# Reading the interface of a minibinder against methylmalonyl-CoA epimerase

The starting design is a 93-residue helical minibinder, modelled against methylmalonyl-CoA epimerase from the Bacteroidota/Chlorobiota group.

Target sequence: MIRLEHIGIAVRDARAVATLYEQLLGHGPYKAETVEREGVRTHFIQAGTAKLELLEALGPDSPVAKYLERRGEGLHHLAFEVDDIHAEMQRLRDLGFTPLSDEPRPGADGKLIFFLHPKQTHGVLVEFCQSVDAGS

Starting design: REIRVSDEEARLLYEMARELLELLERLGIKDAATYSAERFLEIYEENVDRVKRGIRNLMKVFGIESVEELIEELRRDPELIVDLLMFVENLPR

Here is the predicted structure of the unmutated complex.
Amino acid sequence: MIRLEHIGIAVRDARAVATLYEQLLGHGPYKAETVEREGVRTHFIQAGTAKLELLEALGPDSPVAKYLERRGEGLHHLAFEVDDIHAEMQRLRDLGFTPLSDEPRPGADGKLIFFLHPKQTHGVLVEFCQSVDAGS
Amino acid sequence: REIRVSDEEARLLYEMARELLELLERLGIKDAATYSAERFLEIYEENVDRVKRGIRNLMKVFGIESVEELIEELRRDPELIVDLLMFVENLPR
């Protein structure tokens, strides 16, 4: 089964944006996680069965900082959770997609992930993810 | 169709990226292309094979058939260096 797991939102000031979403949704972030390898601090807001991820750059060299410089604040990526990420990656290759990585890799929130580049998706950075605890 | 990127082809892209960075710096441009070029050069010096795989994957996704064509595309659209870095950075070594 494939389901929307989260929407990533690039932000300059996570506190200000979290306050906004608390007003819009009735609750704010339930956790934050720093992923040093990706140069990002992620704040997680529950949105039904999916999440919003506020992506705050740790420094000017992070991919999120480059996104902010190029595009400004806003929608960064969509993420779909799958039951078997290795099988999904192969399925997409068979359909003619070339993921950004050769294999799934660790991401935030205890997930394995890979991305599809916007060139193959009509302009959307698309993530596929699997929980380490998939099947719970 | 199989795409392979040789060490010499990767080196040609490295030199083009260095020329791009020098130009952007002379013009006082500090944007995503500038930072991407800097990072690309660093990764090349650390791990040429990672760069070669990233170039291969970008060429497949963008429908670019040779490194010579990629160099021409980068000269025409320097922002493409940001996309090249995305492919390289997402590869582990």

Binder helix 3 lies along the target's loop from T98 to D102 and reaches H117, K119 and Q120. Helix 5 spans the site, from the target's helical K66 and R70 to L100, R105 and H117, while helix 2 meets K66 at the edge. All structures and changes in binding described here come from computation, not experiment.

Each mutant is built on the running best and compared with it. Mutations always refer to binder residues.

## Helix 5 and the target's K66, R70 and H117

Binder E89, in helix 5, forms a salt bridge with target K66. What does E89A do?

Result: The modelled interface deteriorates, and the mutant cannot be placed reliably. Alanine has no charge to offer the lysine, which may explain the loss.

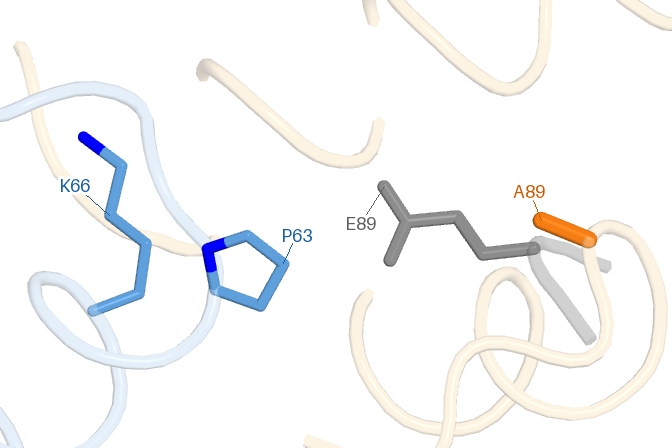
E89A near target P63 and K66, with the old side chain gray, the new one orange and target residues blue, as in all the close-ups. The close-ups each come from a single predicted structure, whose polar contacts are dashed; the text goes by what most predictions agree on, which may be fewer bonds.

Binder D83, also in helix 5, makes a salt bridge with target R70 and both touches and hydrogen-bonds to H117. What if D83N is combined with E89D, which shortens K66's partner?

Result: This is a poorer predicted binder, with an uncertain placement. Asparagine lacks the charge and aspartate has less reach, but either mutation could be responsible.

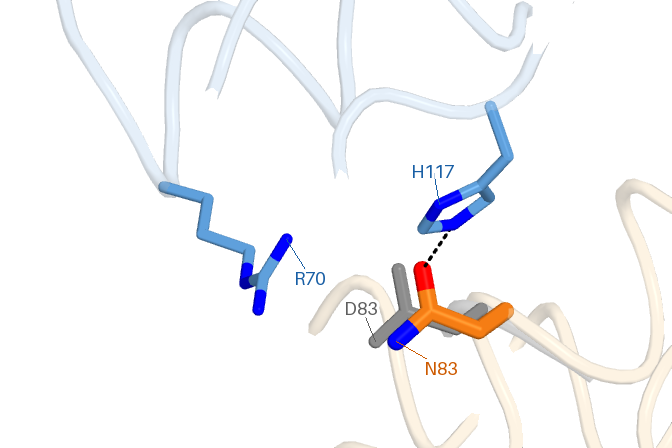
D83N beside target R70 and H117.

Can D83Y, on its own, give target R70 and H117 an aromatic partner in place of the acid?

Result: The predicted effect is strongly negative, and no dependable binding geometry emerges. Both replacements tried here remove the charge, and tyrosine's bulk probably adds crowding.

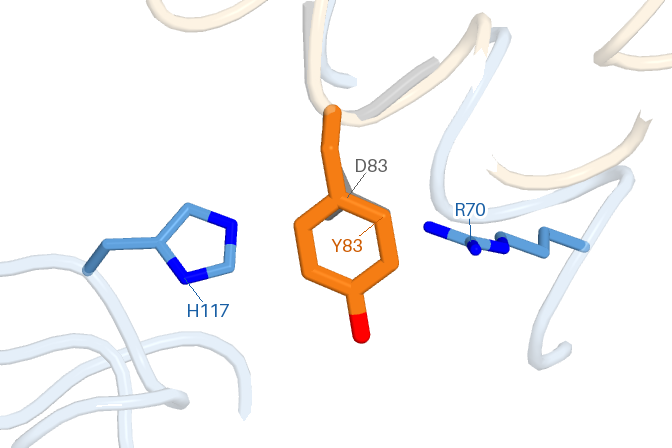
D83Y laid onto the earlier design's pose, with target R70 and H117.

## Around helices 2 and 5

Binder D31, in the loop before helix 2, only grazes target E69. How does D31Y fare?

Result: Predicted binding is essentially unchanged, so the mutation is not kept. Y31 and binder A32 now rest against E69, while binder L85 leaves K66. These shifts may cancel out.

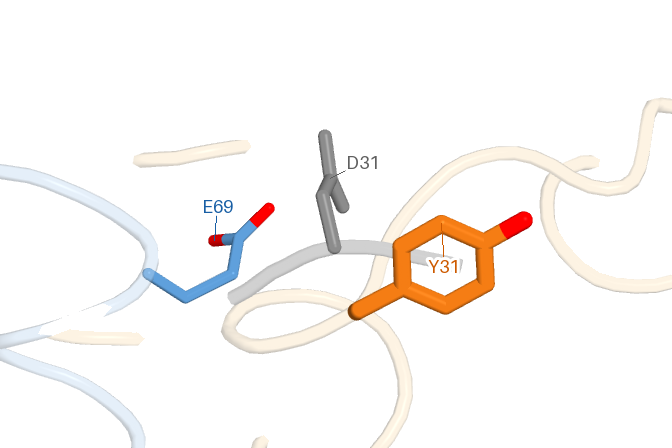
D31Y next to target E69.

Binder F87, in helix 5, lies against target L100 and H117. What follows from F87E?

Result: The modelled interface deteriorates sharply, leaving the binder's position unresolved. A charged group is probably a poor substitute for a ring that covers a leucine and a histidine.

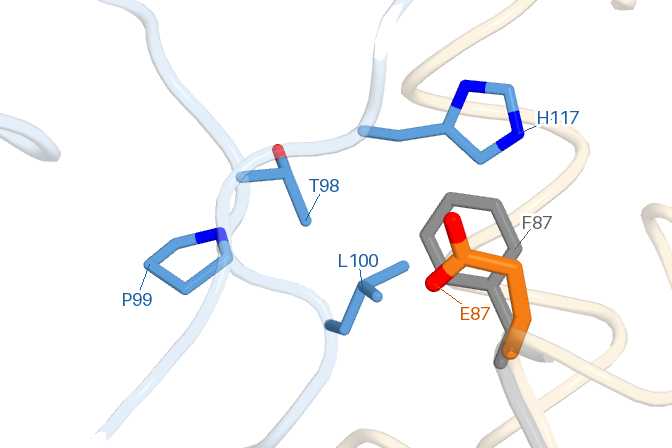
F87E laid onto the earlier design's pose, with target T98, P99, L100 and H117.

Binder R39, in helix 2, has no consistent contact with the target. Does reversing its charge with R39E matter?

Result: The mutant is a poorer predicted binder and has no trustworthy placement. Direct contacts do not explain this.

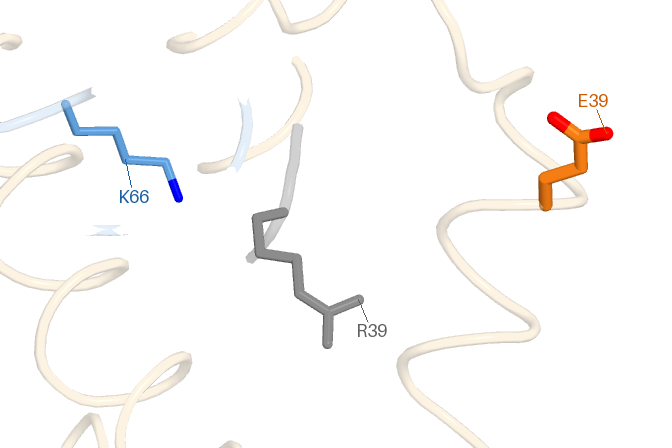
R39E laid onto the earlier design's pose, with target K66.

Binder Y35, in helix 2, brushes target D61 and K66. What does the larger ring of Y35W bring?

Result: The predicted effect is neutral. W35 settles against K66, but the added contact brings no evident benefit, and tyrosine stays.

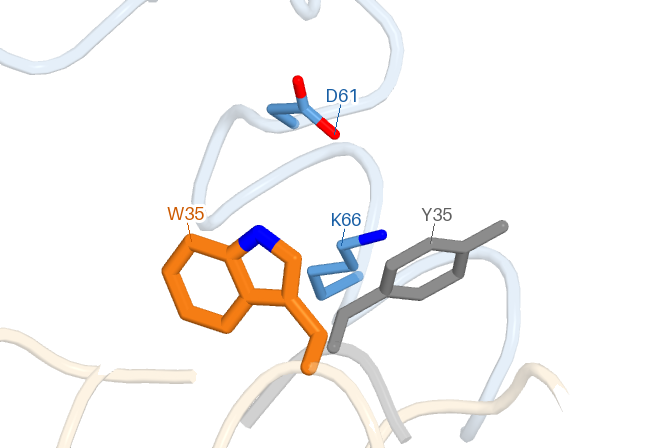
Y35W with target D61 and K66.

Binder A32, in helix 2, touches target K66, and F87 covers L100 and H117. What happens when A32S and F87N make both polar?

Result: A much poorer predicted binder emerges, with no well-defined pose. Losing the ring is a plausible cause, given F87E, although the serine's share cannot be separated.

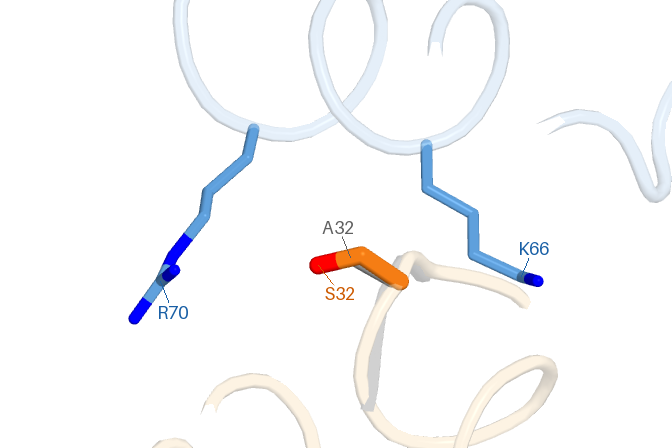
A32S laid onto the earlier design's pose, with target K66 and R70.

Binder M86, in helix 5, leans on target H117. What is the effect of M86S?

Result: It is strongly negative in the prediction, and the pose becomes uncertain. Serine is short and polar, so it probably leaves bare a surface that methionine covers.

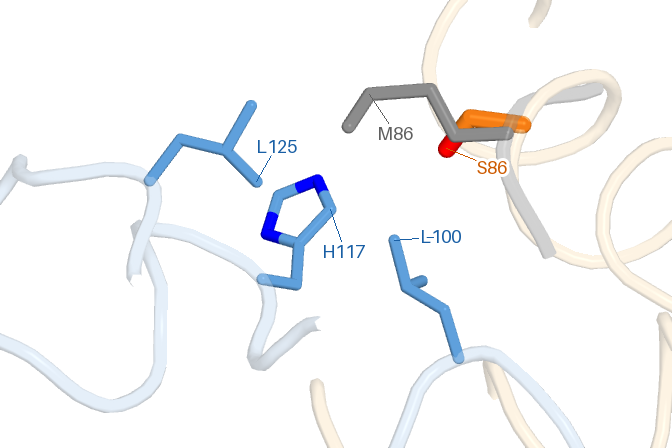
M86S near target L100, H117 and L125.

## The binder's loops and helix 3

Binder L91, in the C-terminal loop, sits against target S101 and D102, whereas R76, in helix 4, makes no lasting contact. How do R76E and L91N fare together?

Result: The modelled interface is about as good as before, and neither mutation is kept. N91 retains the leucine's contacts and hydrogen-bonds to the backbone and side chain of D102, while E76 stays out of contact. Binder K60 meets T98, but the salt bridges from binder R53 to D102 and binder E89 to K66 disappear, perhaps offsetting the gains.

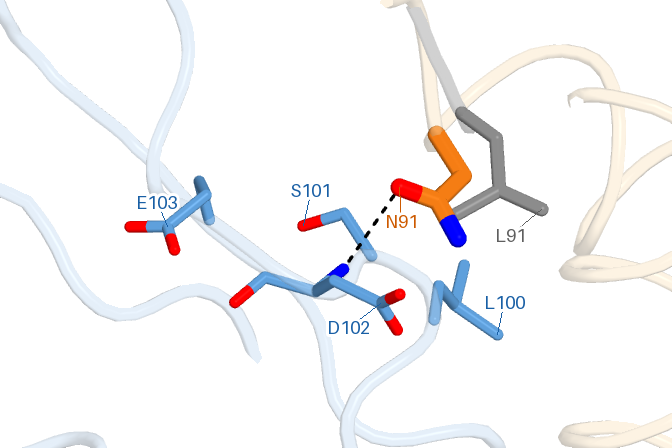
L91N with target L100, S101, D102 and E103.

Binder D31 is still at the fringe of target E69. What does D31N do?

Result: The modelled interface improves, and this mutant becomes the running best. N31 rests against E69 and binder A32 reaches R70, although binder E79 comes close to the like-charged E69. Binder L85 and E89 both lose K66, so that salt bridge is evidently dispensable here.

Removing an acid beside E69 may help, but tyrosine does that too, without benefit. The smaller amide perhaps fits the loop better.

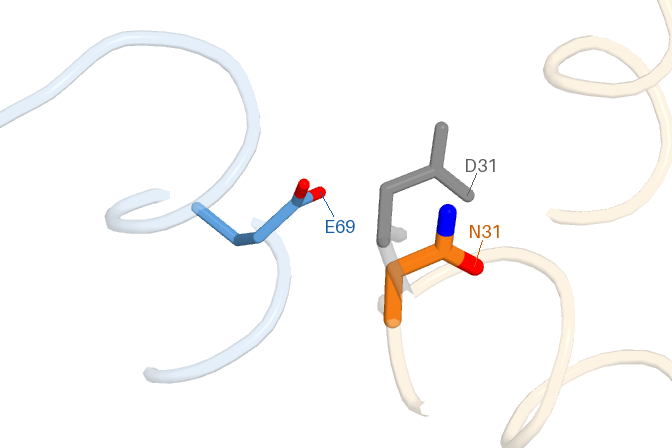
D31N next to target E69.

Binder K60, in helix 3, makes glancing contact with target T98, and L91 lies against S101 and D102. What comes of K60R with L91Q?

Result: This is a better predicted binder, and both mutations join D31N in the running best. R60 lies against T98. Q91 keeps the leucine's contacts and hydrogen-bonds to the backbones of L100 and D102 and to the D102 side chain. Binder N57 gains a hydrogen bond to the P99 backbone, while binder N90 loses touch with S101.

Glutamine may reach further along this loop than asparagine does, but neither new mutation is tested alone.

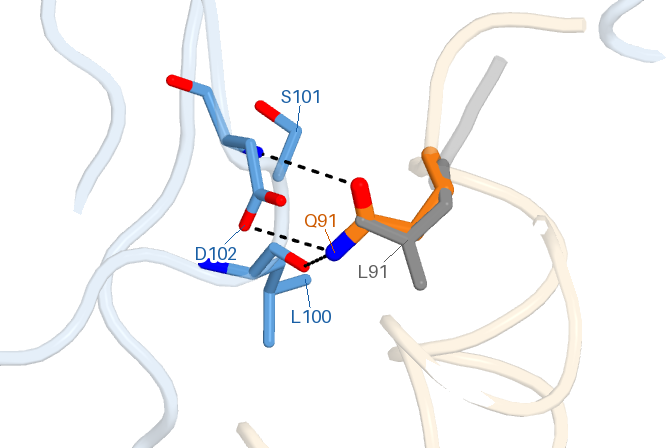
L91Q with target L100, S101 and D102.

## Helices 2 and 3

Binder S36, in helix 2, lightly touches target K66. How does placing an acid there with S36D turn out?

Result: The predicted effect is negative. D36 does contact K66 and forms a salt bridge with it, but binder V82 loses its contact with R70 and binder D83 its salt bridge to R70. The new ion pair seems to come at the expense of more useful interactions.

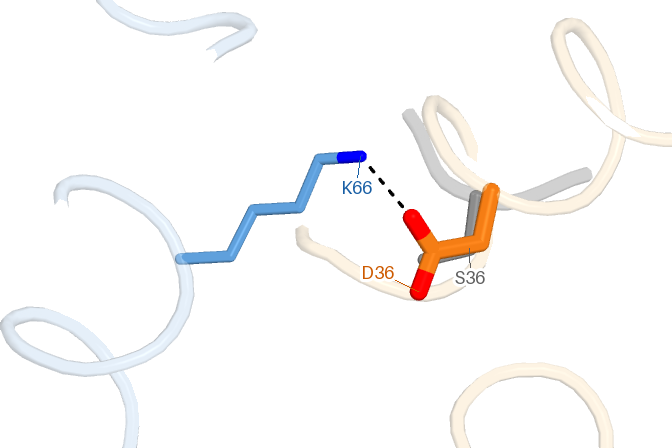
S36D beside target K66.

Binder L41, in helix 2, has no regular contact with the target. Does its isomer, in L41I, make a difference?

Result: The modelled interface improves, and L41I is carried into the running best. I41 makes no regular contact either, so the contacts offer no explanation. A change in the binder's internal packing is one possibility.

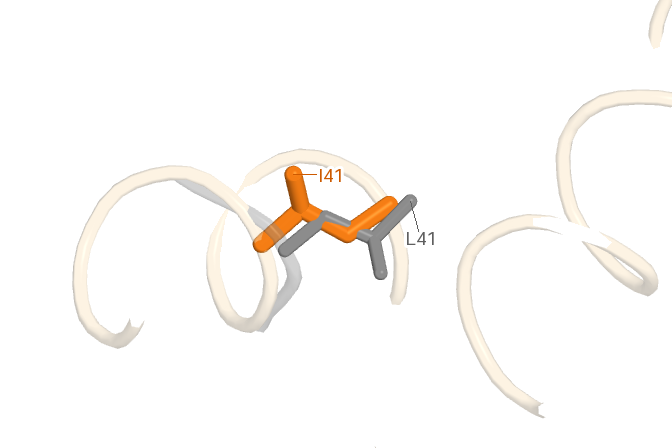
L41I, with no target residue close enough to be drawn.

Binder A32 now nestles against target K66 and R70, and its backbone hydrogen-bonds to E69. What does the bulkier A32V do?

Result: It gives a poorer predicted binder. V32 keeps K66 and the backbone hydrogen bond, but leans on E69 instead of R70. Binder L85 regains K66 and binder E79 moves away from E69, while binder Y35 loses D61. The branched side chain may nudge helix 2 out of place.

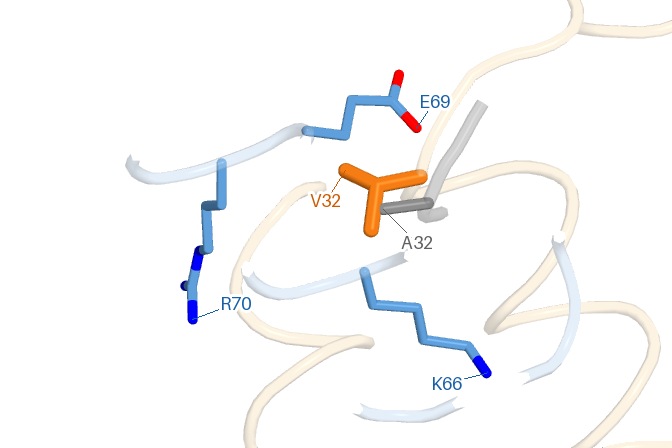
A32V with target K66, E69 and R70.

Binder R53, in helix 3, forms a salt bridge with target D102. What happens with R53G?

Result: The modelled interface deteriorates greatly. G53 has no stable contact, and the hydrogen bonds from binder N57 to the P99 backbone and binder Q91 to the L100 backbone vanish. Binder E79 also leaves E69.

The R76E/L91N mutant loses the same salt bridge with no net predicted cost, so more is probably involved here. Glycine may also loosen helix 3.

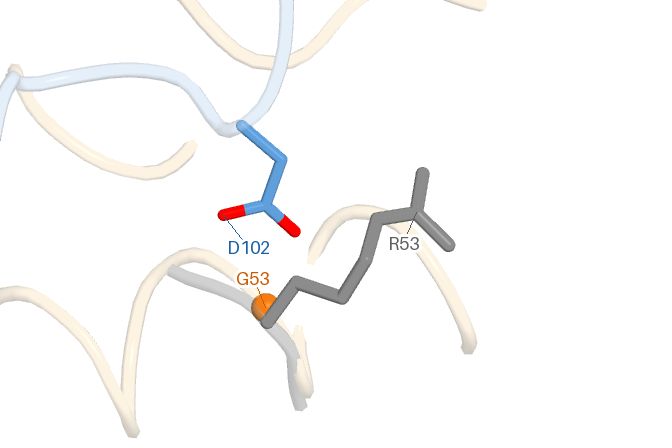
R53G near target D102.

## The whole interface

The best design overall carries D31N, L41I, K60R and L91Q. It is a far better predicted binder than the start, and its interface is modelled with confidence.

Final design: REIRVSDEEARLLYEMARELLELLERLGIKNAATYSAERFIEIYEENVDRVKRGIRNLMRVFGIESVEELIEELRRDPELIVDLLMFVENQPR

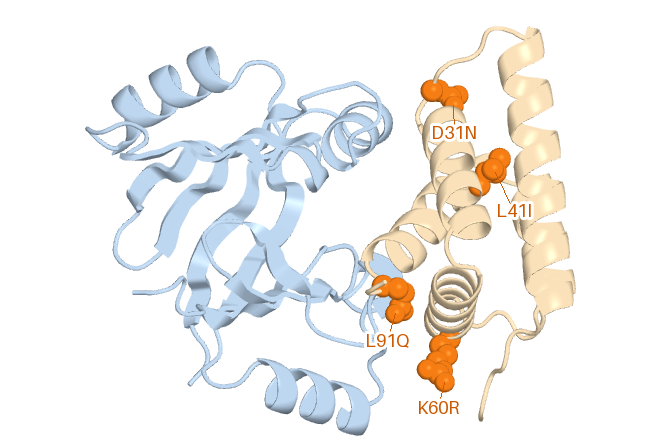
The final complex, with the target pale blue, the binder pale orange and the side chains that differ from the start as orange spheres.

The predictions favor large nonpolar side chains at binder positions 86 and 87, covering target L100 and H117. Binder V61 and F62, never varied, extend this cover to K119. Beside that patch, a compact acid at 83 suits target R70 and H117.

Along the target's T98 to D102 loop, the predictions favor polar partners. Binder R53 and R56 pair with D102, N57 and Q91 hydrogen-bond to the loop, and R60 rests on T98, though R60 and Q91 are supported only as a pair. Near target K66, E69 and R70, the preference is for a small neutral amide at 31 and alanine at 32. Away from the contacts, I41 and R39 are favored for reasons that remain unclear.

The changes to avoid are polar replacements at 86 or 87, tyrosine at 83, valine at 32 and glycine at 53. Contacts with target K66 need judging in context. Replacing E89 in the starting design carries a predicted cost, yet the final design does without its salt bridge, and gaining one from position 36 while losing hold of R70 is predicted to be a poor exchange.